# Substitutions in a nanobody modelled against Yarrowia YALI0F30899p

The target was YALI0F30899p from Yarrowia: MTHHKNNNKDNHDDELYIEVYQKYLEKAQRLIDEHKVLVVALSWSDACEEIKTCLQTIKGELEPFYLELDKEEAMDRVELQKAFVEITSSNAIPSVFVKGKHIGSGEEVMELFHDKKLSEVLAKAGVELPK

The starting nanobody, numbered sequentially along its chain, was: QVQLVESGGGLVQAGGSLRLSCAASGFTSDIFLFAWFRRAPGKEREFVAAILSKAGITFYTDSVKGRFTISRDHAKNTVSLQMNSLRPEDTAVYYCAAKDLRKKTGNEYNYWGQGTRVTVSA

The two are predicted to dock like this:
């Protein structure tokens, strides 16, 4: 929302805010739905590199899509980040989605990996894995 | 299935206050835009106020800013409209509406209540 200073405000600004909010929520949901594995990421983040390495150890055709927010245009970067925070109730990056379901933050996924539970979680989410 | 039921309408003198409530049930998604609309006799339904269910961000049409407050009670799953400093031009049937923001359903609100009448006498 534009909680503008003491100038109140034109209804056009409020309508634009809702329109942008909905547009980016729809865009974020489309990215989640269109990719078997979506990782919301930052290209410079060590935590994101750790997730990339982790997912490479999983046999199968995961083919994760890495949405590197820092490489998006400035408005998309800001508004997509807000949309993912709305969807997940978390500002954690990286954030991992599998078959439309939020699996967790990078930290949570690494815990599953270290506990040898990540492949089971992926299978339960509907990803076919070779045995 | 989603149901919205309004209450709290009535007759009030100009300058008075009313609190409308909208009981919401049957939601399976957690991200909604809840709104109040109103329809005065012989006029089209117009937007009054809205709240984003999760973020809590609120929106108001200009004529009600500073007088009306929309809020949500997460525990009771209700959306309320506190209407202060009421004027005769606020007289209308008030409708609660919701749009599921996780679905690609276009720009229209998906769910509507039956309305509650508010009459503000001079």
């Amino acid at each position: 929302m534009t909680h503008h200073k003491n100038n109140n405000k034109d209804n056009h600004d409020d309508e634009l805010y809702i329109e942008v909010y909905q547009k980016y929520l729809e865009k974020a949901q489309r990215l989640i739905d269109e990719h078997k594995v979506l990782v919301v990421a930052l290209s410079w983040s060590d935590a994101c590199e750790e997730i990339k390495t982790c997912l490479q150890t999983i046999k199968g055709e995961l083919e994760p899509f890495y949405l590197e927010l820092d490489k998006e245009e400035a408005m998309d970067r800001v508004e997509l980040q807000k949309a993912f925070v709305e969807i997940t109730s978390s500002n954690a990056i990286p954030s991992v989605f599998v078959k439309g379901k939020h699996i967790g933050s990078g930290e949570e996924v690494m815990e599953l990996f270290h506990d040898k539970k990540l492949s089971e979680v992926l299978a339960k989410a509907g990803v076919e894995l070779p045995k | 299935q989603v149901q919205l039921v309004e209450s709290g309408g009535g007759l009030v003198q100009a300058g008075g206050s009313l609190r409308l409530s909208c009981a919401a049930s049957g939601f399976t998604s957690d991200i909604f835009l809840f709104a109040w609309f109103r329809r005065a006799p012989g006029k089209e339904r117009e937007f009054v106020a809205a709240i984003l269910s999760k973020a809590g961000i609120t929106f108001y049409t200009d004529s009600v800013k500073g007088r009306f407050t929309i809020s949500r009670d997460h525990a009771k799953n209700t959306v309320s409209l506190q209407m202060n400093s009421l004027r005769p031009e606020d007289t209308a049937v008030y409708y609660c509406a919701a749009k599921d923001l996780r679905k690609k359903t276009g720009n229209e609100y998906n769910y509507w209540g039956q309305g509650t009448r508010v009459t503000v006498s001079a």

All structures and effects on binding described here were computed, not measured.

## I31N+S53N+K99R

The variant I31N+S53N+K99R was predicted to bind worse than the starting design, which remained the parent. The substitutions fell in the nanobody's CDR1, CDR2 and CDR3 loops, respectively. Neither design could be placed reliably on the target, so contacts offered no explanation.

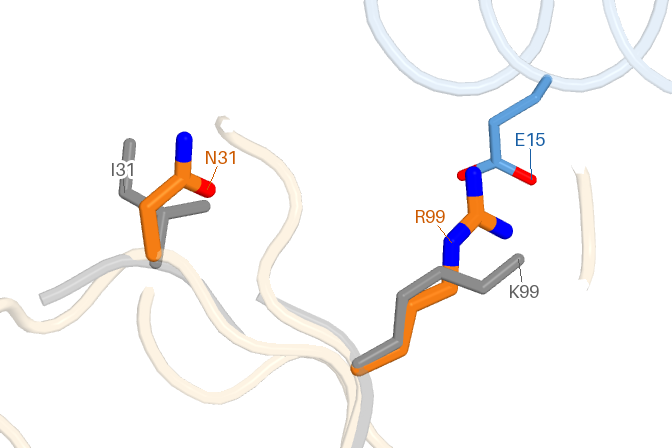
I31N and K99R near target E15, with the parent laid onto the variant's pose, old side chains in gray, new ones in orange and target residues in blue. Each close-up shows one of several predicted models, with close polar atoms joined by dashes; some don't hold up in repeat predictions, and the text doesn't count them.

## K54R

K54R, in CDR2, also made binding less likely by the model. It kept the positive charge while exchanging an amine for a broader guanidinium group. The binding geometry remained uncertain, and the variant was set aside.

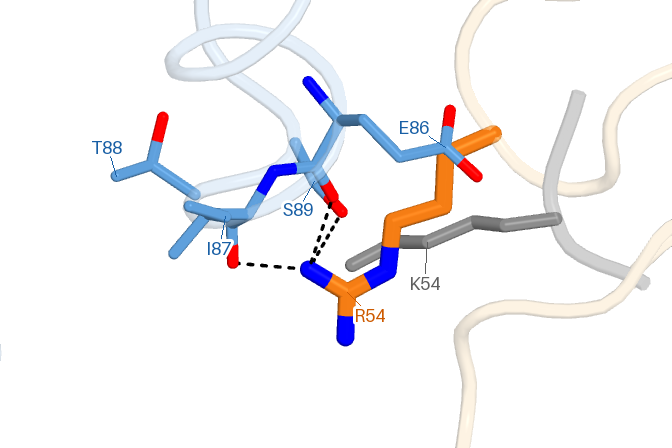
K54R beside target E86, I87, T88 and S89.

## A55N

With A55N, the nanobody was predicted to bind better, and this variant became the parent. A well-defined complex now emerged, although the new CDR2 asparagine only grazed target Y21, Y17 and E86. An amide offers hydrogen-bonding groups that alanine lacks, but such faint contacts did not account for the gain.

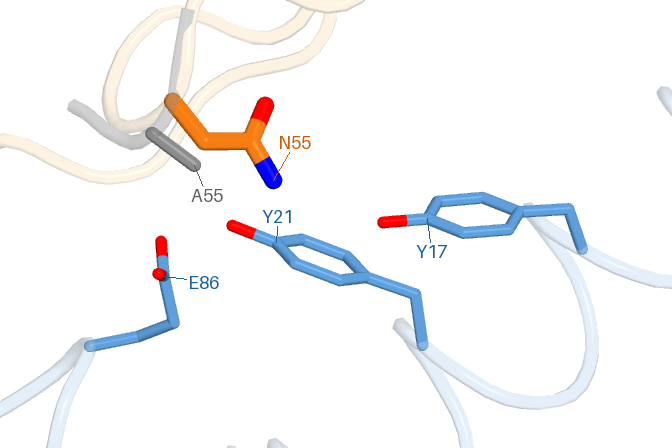
A55N with target Y17, Y21 and E86.

## K54R alongside N55

Applied to the new parent, K54R again worsened predicted binding and was dropped. Binder K54 had rested against target E86 and donated hydrogen bonds to its backbone and to target S89. With arginine, the model no longer settled on an arrangement, so equal charge did not make the two residues interchangeable here.

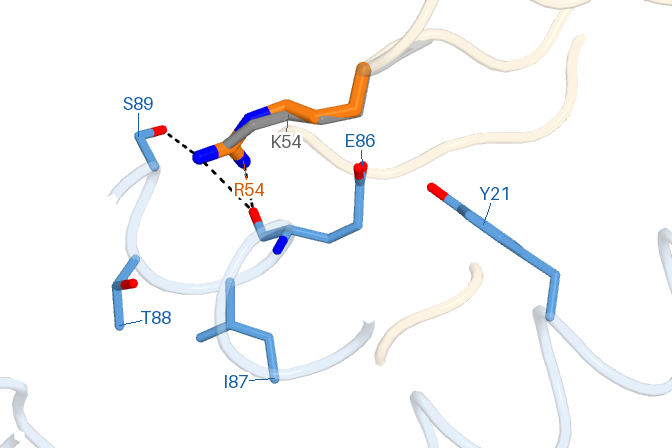
K54R with target Y21 and the stretch from E86 to S89.

## L52A+K54R+N107K

L52A+K54R+N107K was more likely to bind, by the model, and was carried forward. In CDR2, the smaller A52 still lay against target Y21, while R54 kept the lysine's contacts and added hydrogen bonds to target E86 and the backbone of I87. In CDR3, K107 reached the acidic target E19, where asparagine had lacked a steady partner.

The whole nanobody also shifted. Its F47 met target E15 and I18, and its S53 bonded to E86, while its I31 left target Y21 and L25 and its I57 left Y17. The new setting may have accommodated arginine better, but no single substitution could be credited.

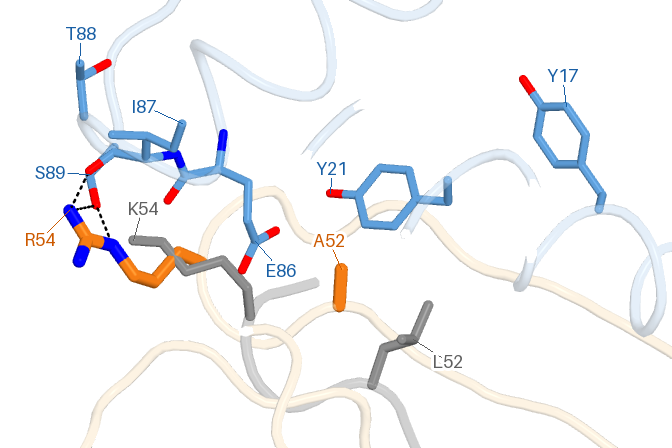
K54R and L52A with target Y17, Y21 and E86 through S89.

## R54K+N55T

R54K+N55T left predicted binding about the same, and the parent was retained. Lysine still engaged target E86 and S89 but lacked arginine's bonds to the target backbone. Threonine kept asparagine's hydrogen bond to target Y21 and traded one to the K82 backbone for one to E86. CDR3 contacts with target K23 and E19 lapsed, perhaps offset by the new bonds to E86, including one from the backbone of binder S53.

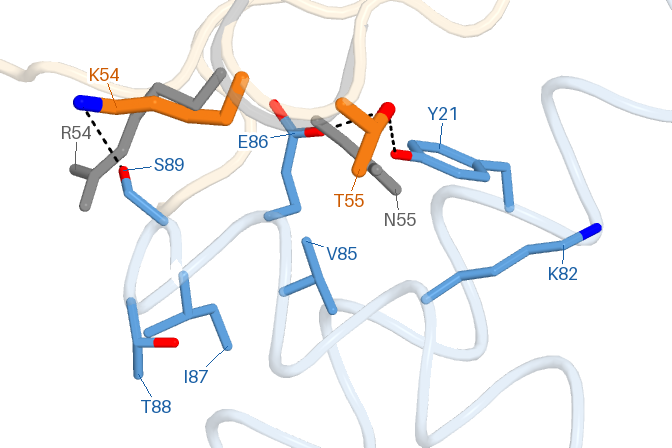
N55T and R54K among target Y21, K82, V85, E86 and S89.

## Y109W

The CDR3 substitution Y109W made no appreciable difference to modelled binding and was not kept. Tyrosine had only brushed target I18, whereas the larger indole packed against it. Elsewhere, two hydrogen bonds appeared and binder K99 lost its packing against target Q22. The added contact brought no net benefit.

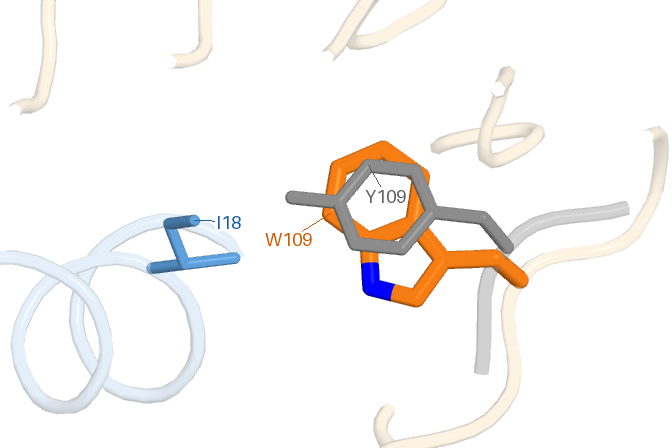
Y109W next to target I18.

## R54H+N55E

R54H+N55E was predicted to bind far worse and was discarded. The parent's R54 and N55 had formed a hydrogen-bond network with target Y21, K82, E86, I87 and S89, but the variant had no dependable placement. Histidine is shorter than arginine and mostly neutral, and glutamate would bring a negative charge beside target E86. Either could have disrupted the network.

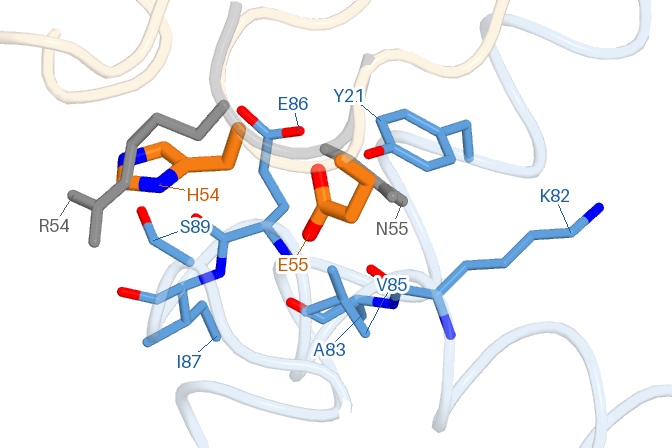
N55E and R54H laid onto the parent's pose, near target Y21, K82, E86 and S89.

## A52H+F59H+T105H

The model rated A52H+F59H+T105H far less likely to bind, leaving the parent in place. Binder A52 had touched target Y21, F59 had covered target D14, Y17, I18 and Y21, and T105 had hydrogen-bonded to target K23 and E26. No credible complex remained. Crowding at position 52, greater polarity at 59 and loss of the hydroxyl at 105 were all possible causes.

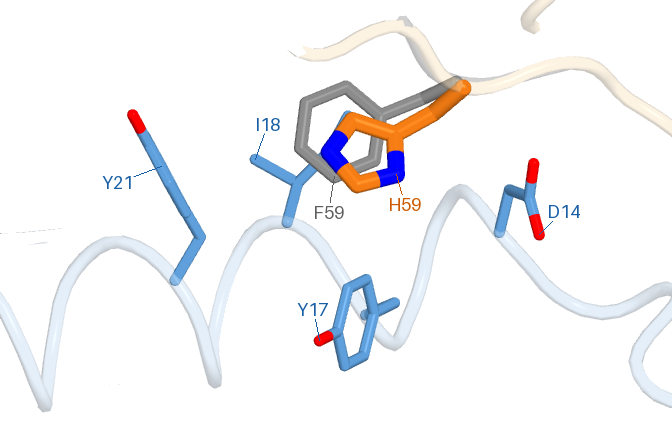
F59H superimposed on the parent's pose, with target D14, Y17, I18 and Y21.

## F59H+L101V

For F59H+L101V, predicted binding was also far worse, and the variant was rejected. Both substitutions reduced hydrophobic surface: histidine replaced the CDR2 phenyl ring, and valine shortened a CDR3 leucine that had leaned on target Q22 and L25. The model could not position the variant with confidence, and the two effects could not be separated.

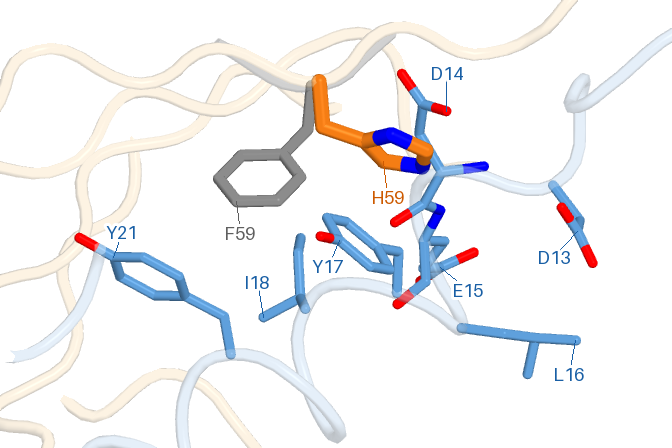
F59H overlaid on the parent's pose, beside target D13 through I18 and Y21.

## Y109M

Y109M was expected to bind worse, so tyrosine stayed. Methionine made no lasting contact, giving up even the light touch on target I18. Since tryptophan had been tolerated, this position seemed to prefer an aromatic ring, possibly to support the shape of CDR3.

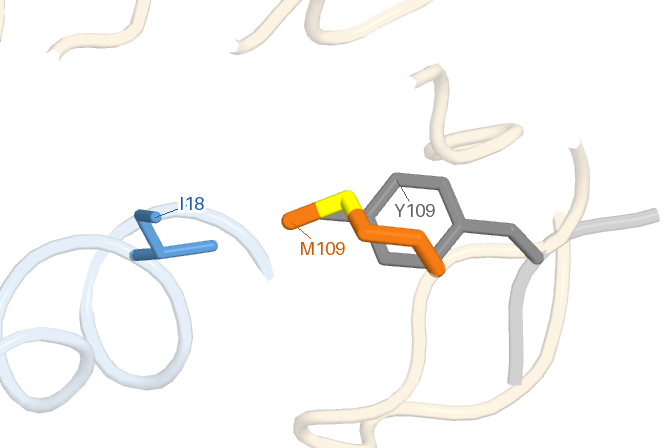
Y109M near target I18.

## F59N

F59N alone made binding far less likely in the model and was not adopted. The phenyl ring had spanned target D14, Y17, I18 and Y21, which line one face of a helix. With a small polar amide in its place, no convincing complex was found. This isolated the importance of binder F59 and suggested that its loss had also hurt both F59H variants.

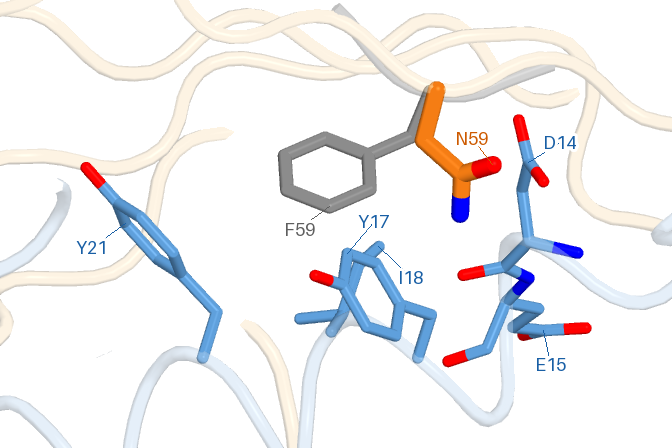
F59N laid onto the parent's pose, with target D14, E15, Y17, I18 and Y21.

## N55A+T105S

N55A+T105S was predicted to bind better and became the parent. Returning to alanine removed hydrogen bonds to target Y21 and K82, yet preserved packing against V85 and E86 and the bond from the binder backbone to E86. Serine kept threonine's hydrogen bonds to target E26 while releasing K23, and binder L101 gained contact with target E86.

These contacts did not clearly explain the improvement. They did suggest that N55, helpful earlier, was dispensable in this setting.

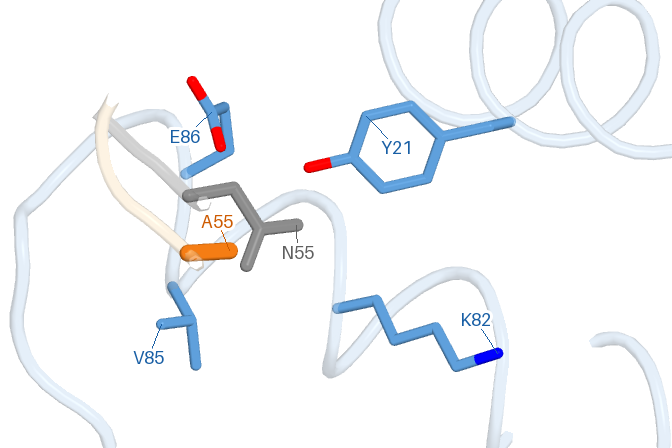
N55A with target Y21, K82, V85 and E86.

## L33F+R54L

L33F+R54L gave far worse predicted binding and went no further. In CDR1, L33 had sat against target I18, where phenylalanine might have been too bulky. Leucine at position 54 could not reproduce arginine's side-chain hydrogen bonds around target E86, I87 and S89. Without a reliable structure for the variant, both explanations remained tentative.

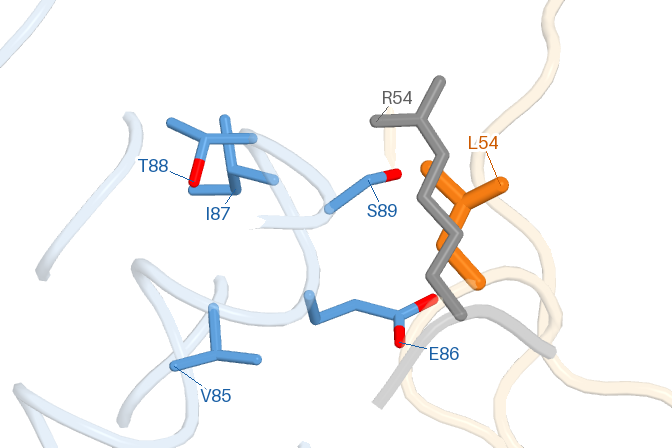
R54L beside target V85 through S89.

## S53R+A55K+K107Y

S53R+A55K+K107Y was far less likely to bind, according to the model, and the parent stood. Binder S53 and A55 had fitted closely around target E86, and K107 had met target E19, whereas the variant's placement was unresolved. Although positive charge might seem to suit E86, two long side chains may have crowded it. Tyrosine also removed a complementary charge near E19.

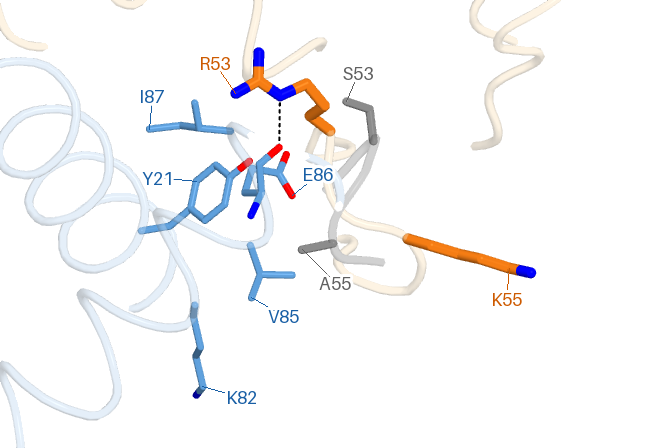
S53R and A55K overlaid on the parent's pose, near target Y21, K82, V85, E86 and I87.

## S53E+S105R

With S53E+S105R, computed binding was essentially unchanged, and neither substitution was retained. Glutamate lost the serine's hydrogen bonds to target E86, and arginine gave up the contacts with target Q22 and E26. Changes in the framework may have compensated: binder K65 bonded to the backbone of target H12, and binder D62 no longer sat near the like-charged target D13.

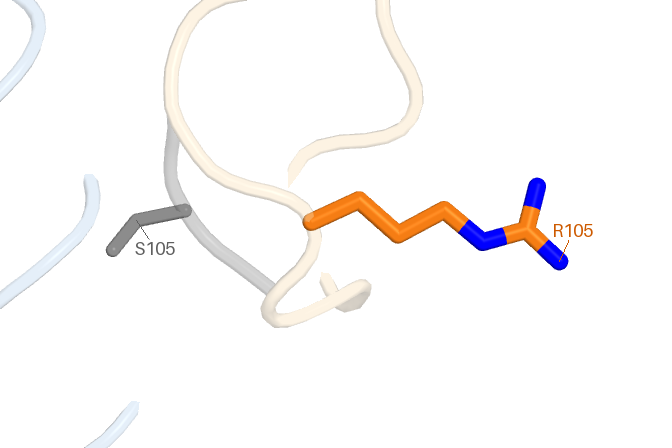
S105R with the parent laid onto the variant's pose and no target residue close enough to draw.

## K104S

K104S was about as likely to bind as the parent, by the model, and was not carried forward. The CDR3 lysine had only skimmed target Q22 and E26. Serine bonded to Q22 through its own backbone, while several contacts elsewhere came and went. The long basic side chain apparently contributed little.

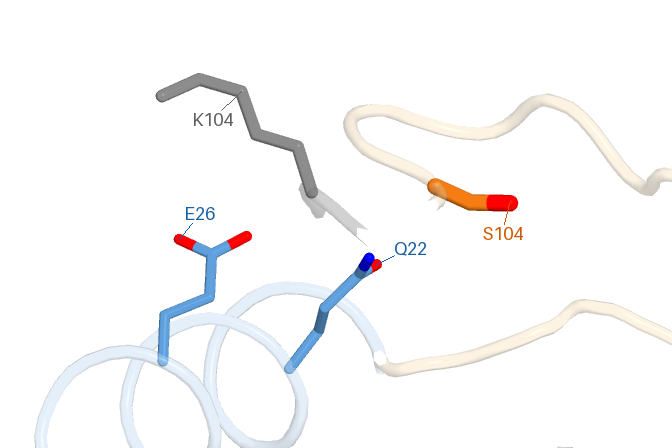
K104S with target Q22 and E26.

## S53N

On its own, S53N improved predicted binding and was kept. The local contacts did not explain this, since serine had hydrogen-bonded to target E86 and asparagine scarcely reached it. The benefit may have been indirect: binder F32 gained packing against target Q22, L25 and E86, while binder I31 and L101 withdrew from E86 and R54 lost its bond to target I87. The same substitution had been part of the unfavorable first variant, with different companions and a different parent.

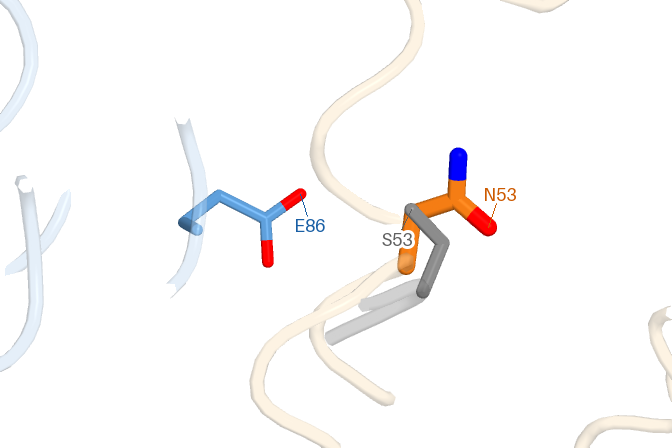
S53N beside target E86.

## L52A+S53N+K54R+T105S+N107K

The best design of the series differed from the start by L52A+S53N+K54R+T105S+N107K. It was predicted to bind far better than the start, with a confidently modelled interface.

Its sequence was: QVQLVESGGGLVQAGGSLRLSCAASGFTSDIFLFAWFRRAPGKEREFVAAIANRAGITFYTDSVKGRFTISRDHAKNTVSLQMNSLRPEDTAVYYCAAKDLRKKSGKEYNYWGQGTRVTVSA

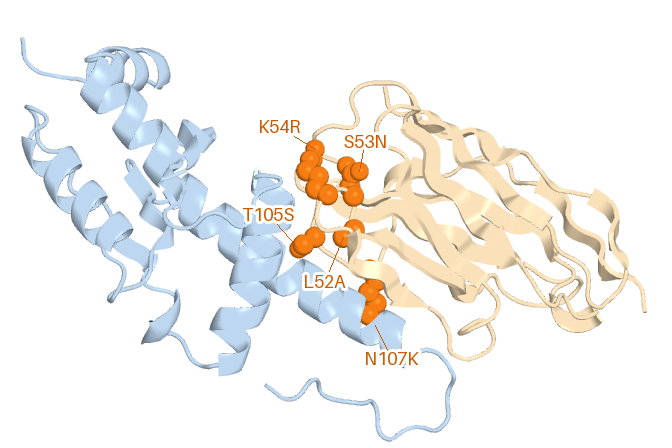
The final complex, with the target in pale blue, the binder in pale orange and side chains that differ from the start as orange spheres.

## What the predictions favored

The predictions favored hydrophobic coverage of the target's helical surface from D14 to L25. Binder F59 had the clearest support, as every variant replacing it with a polar residue fared far worse. Binder F32, L33, F47, A52 and L101 completed this surface, although their individual contributions were not isolated.

Around target E86, the preferred CDR2 combined N53, a long basic residue at 54 and a compact uncharged one at 55, with the backbones of R54 and A55 bonding to E86. Salt bridges joined binder R54 to target E86, K65 to D14 and K107 to E19, while binder K99 and G106 hydrogen-bonded to target Q22. Binder position 109 did best with an aromatic ring, whereas 104 and 105 allowed some variety.

The model argued against polar replacements for F59 and methionine at 109. Less directly, combined substitutions warned against removing the charge at 54, placing long charged residues at 55, or enlarging 33 and 52. Extra hydrogen bonds were an unreliable guide, and CDR2 substitutions had to be judged together with their neighbors.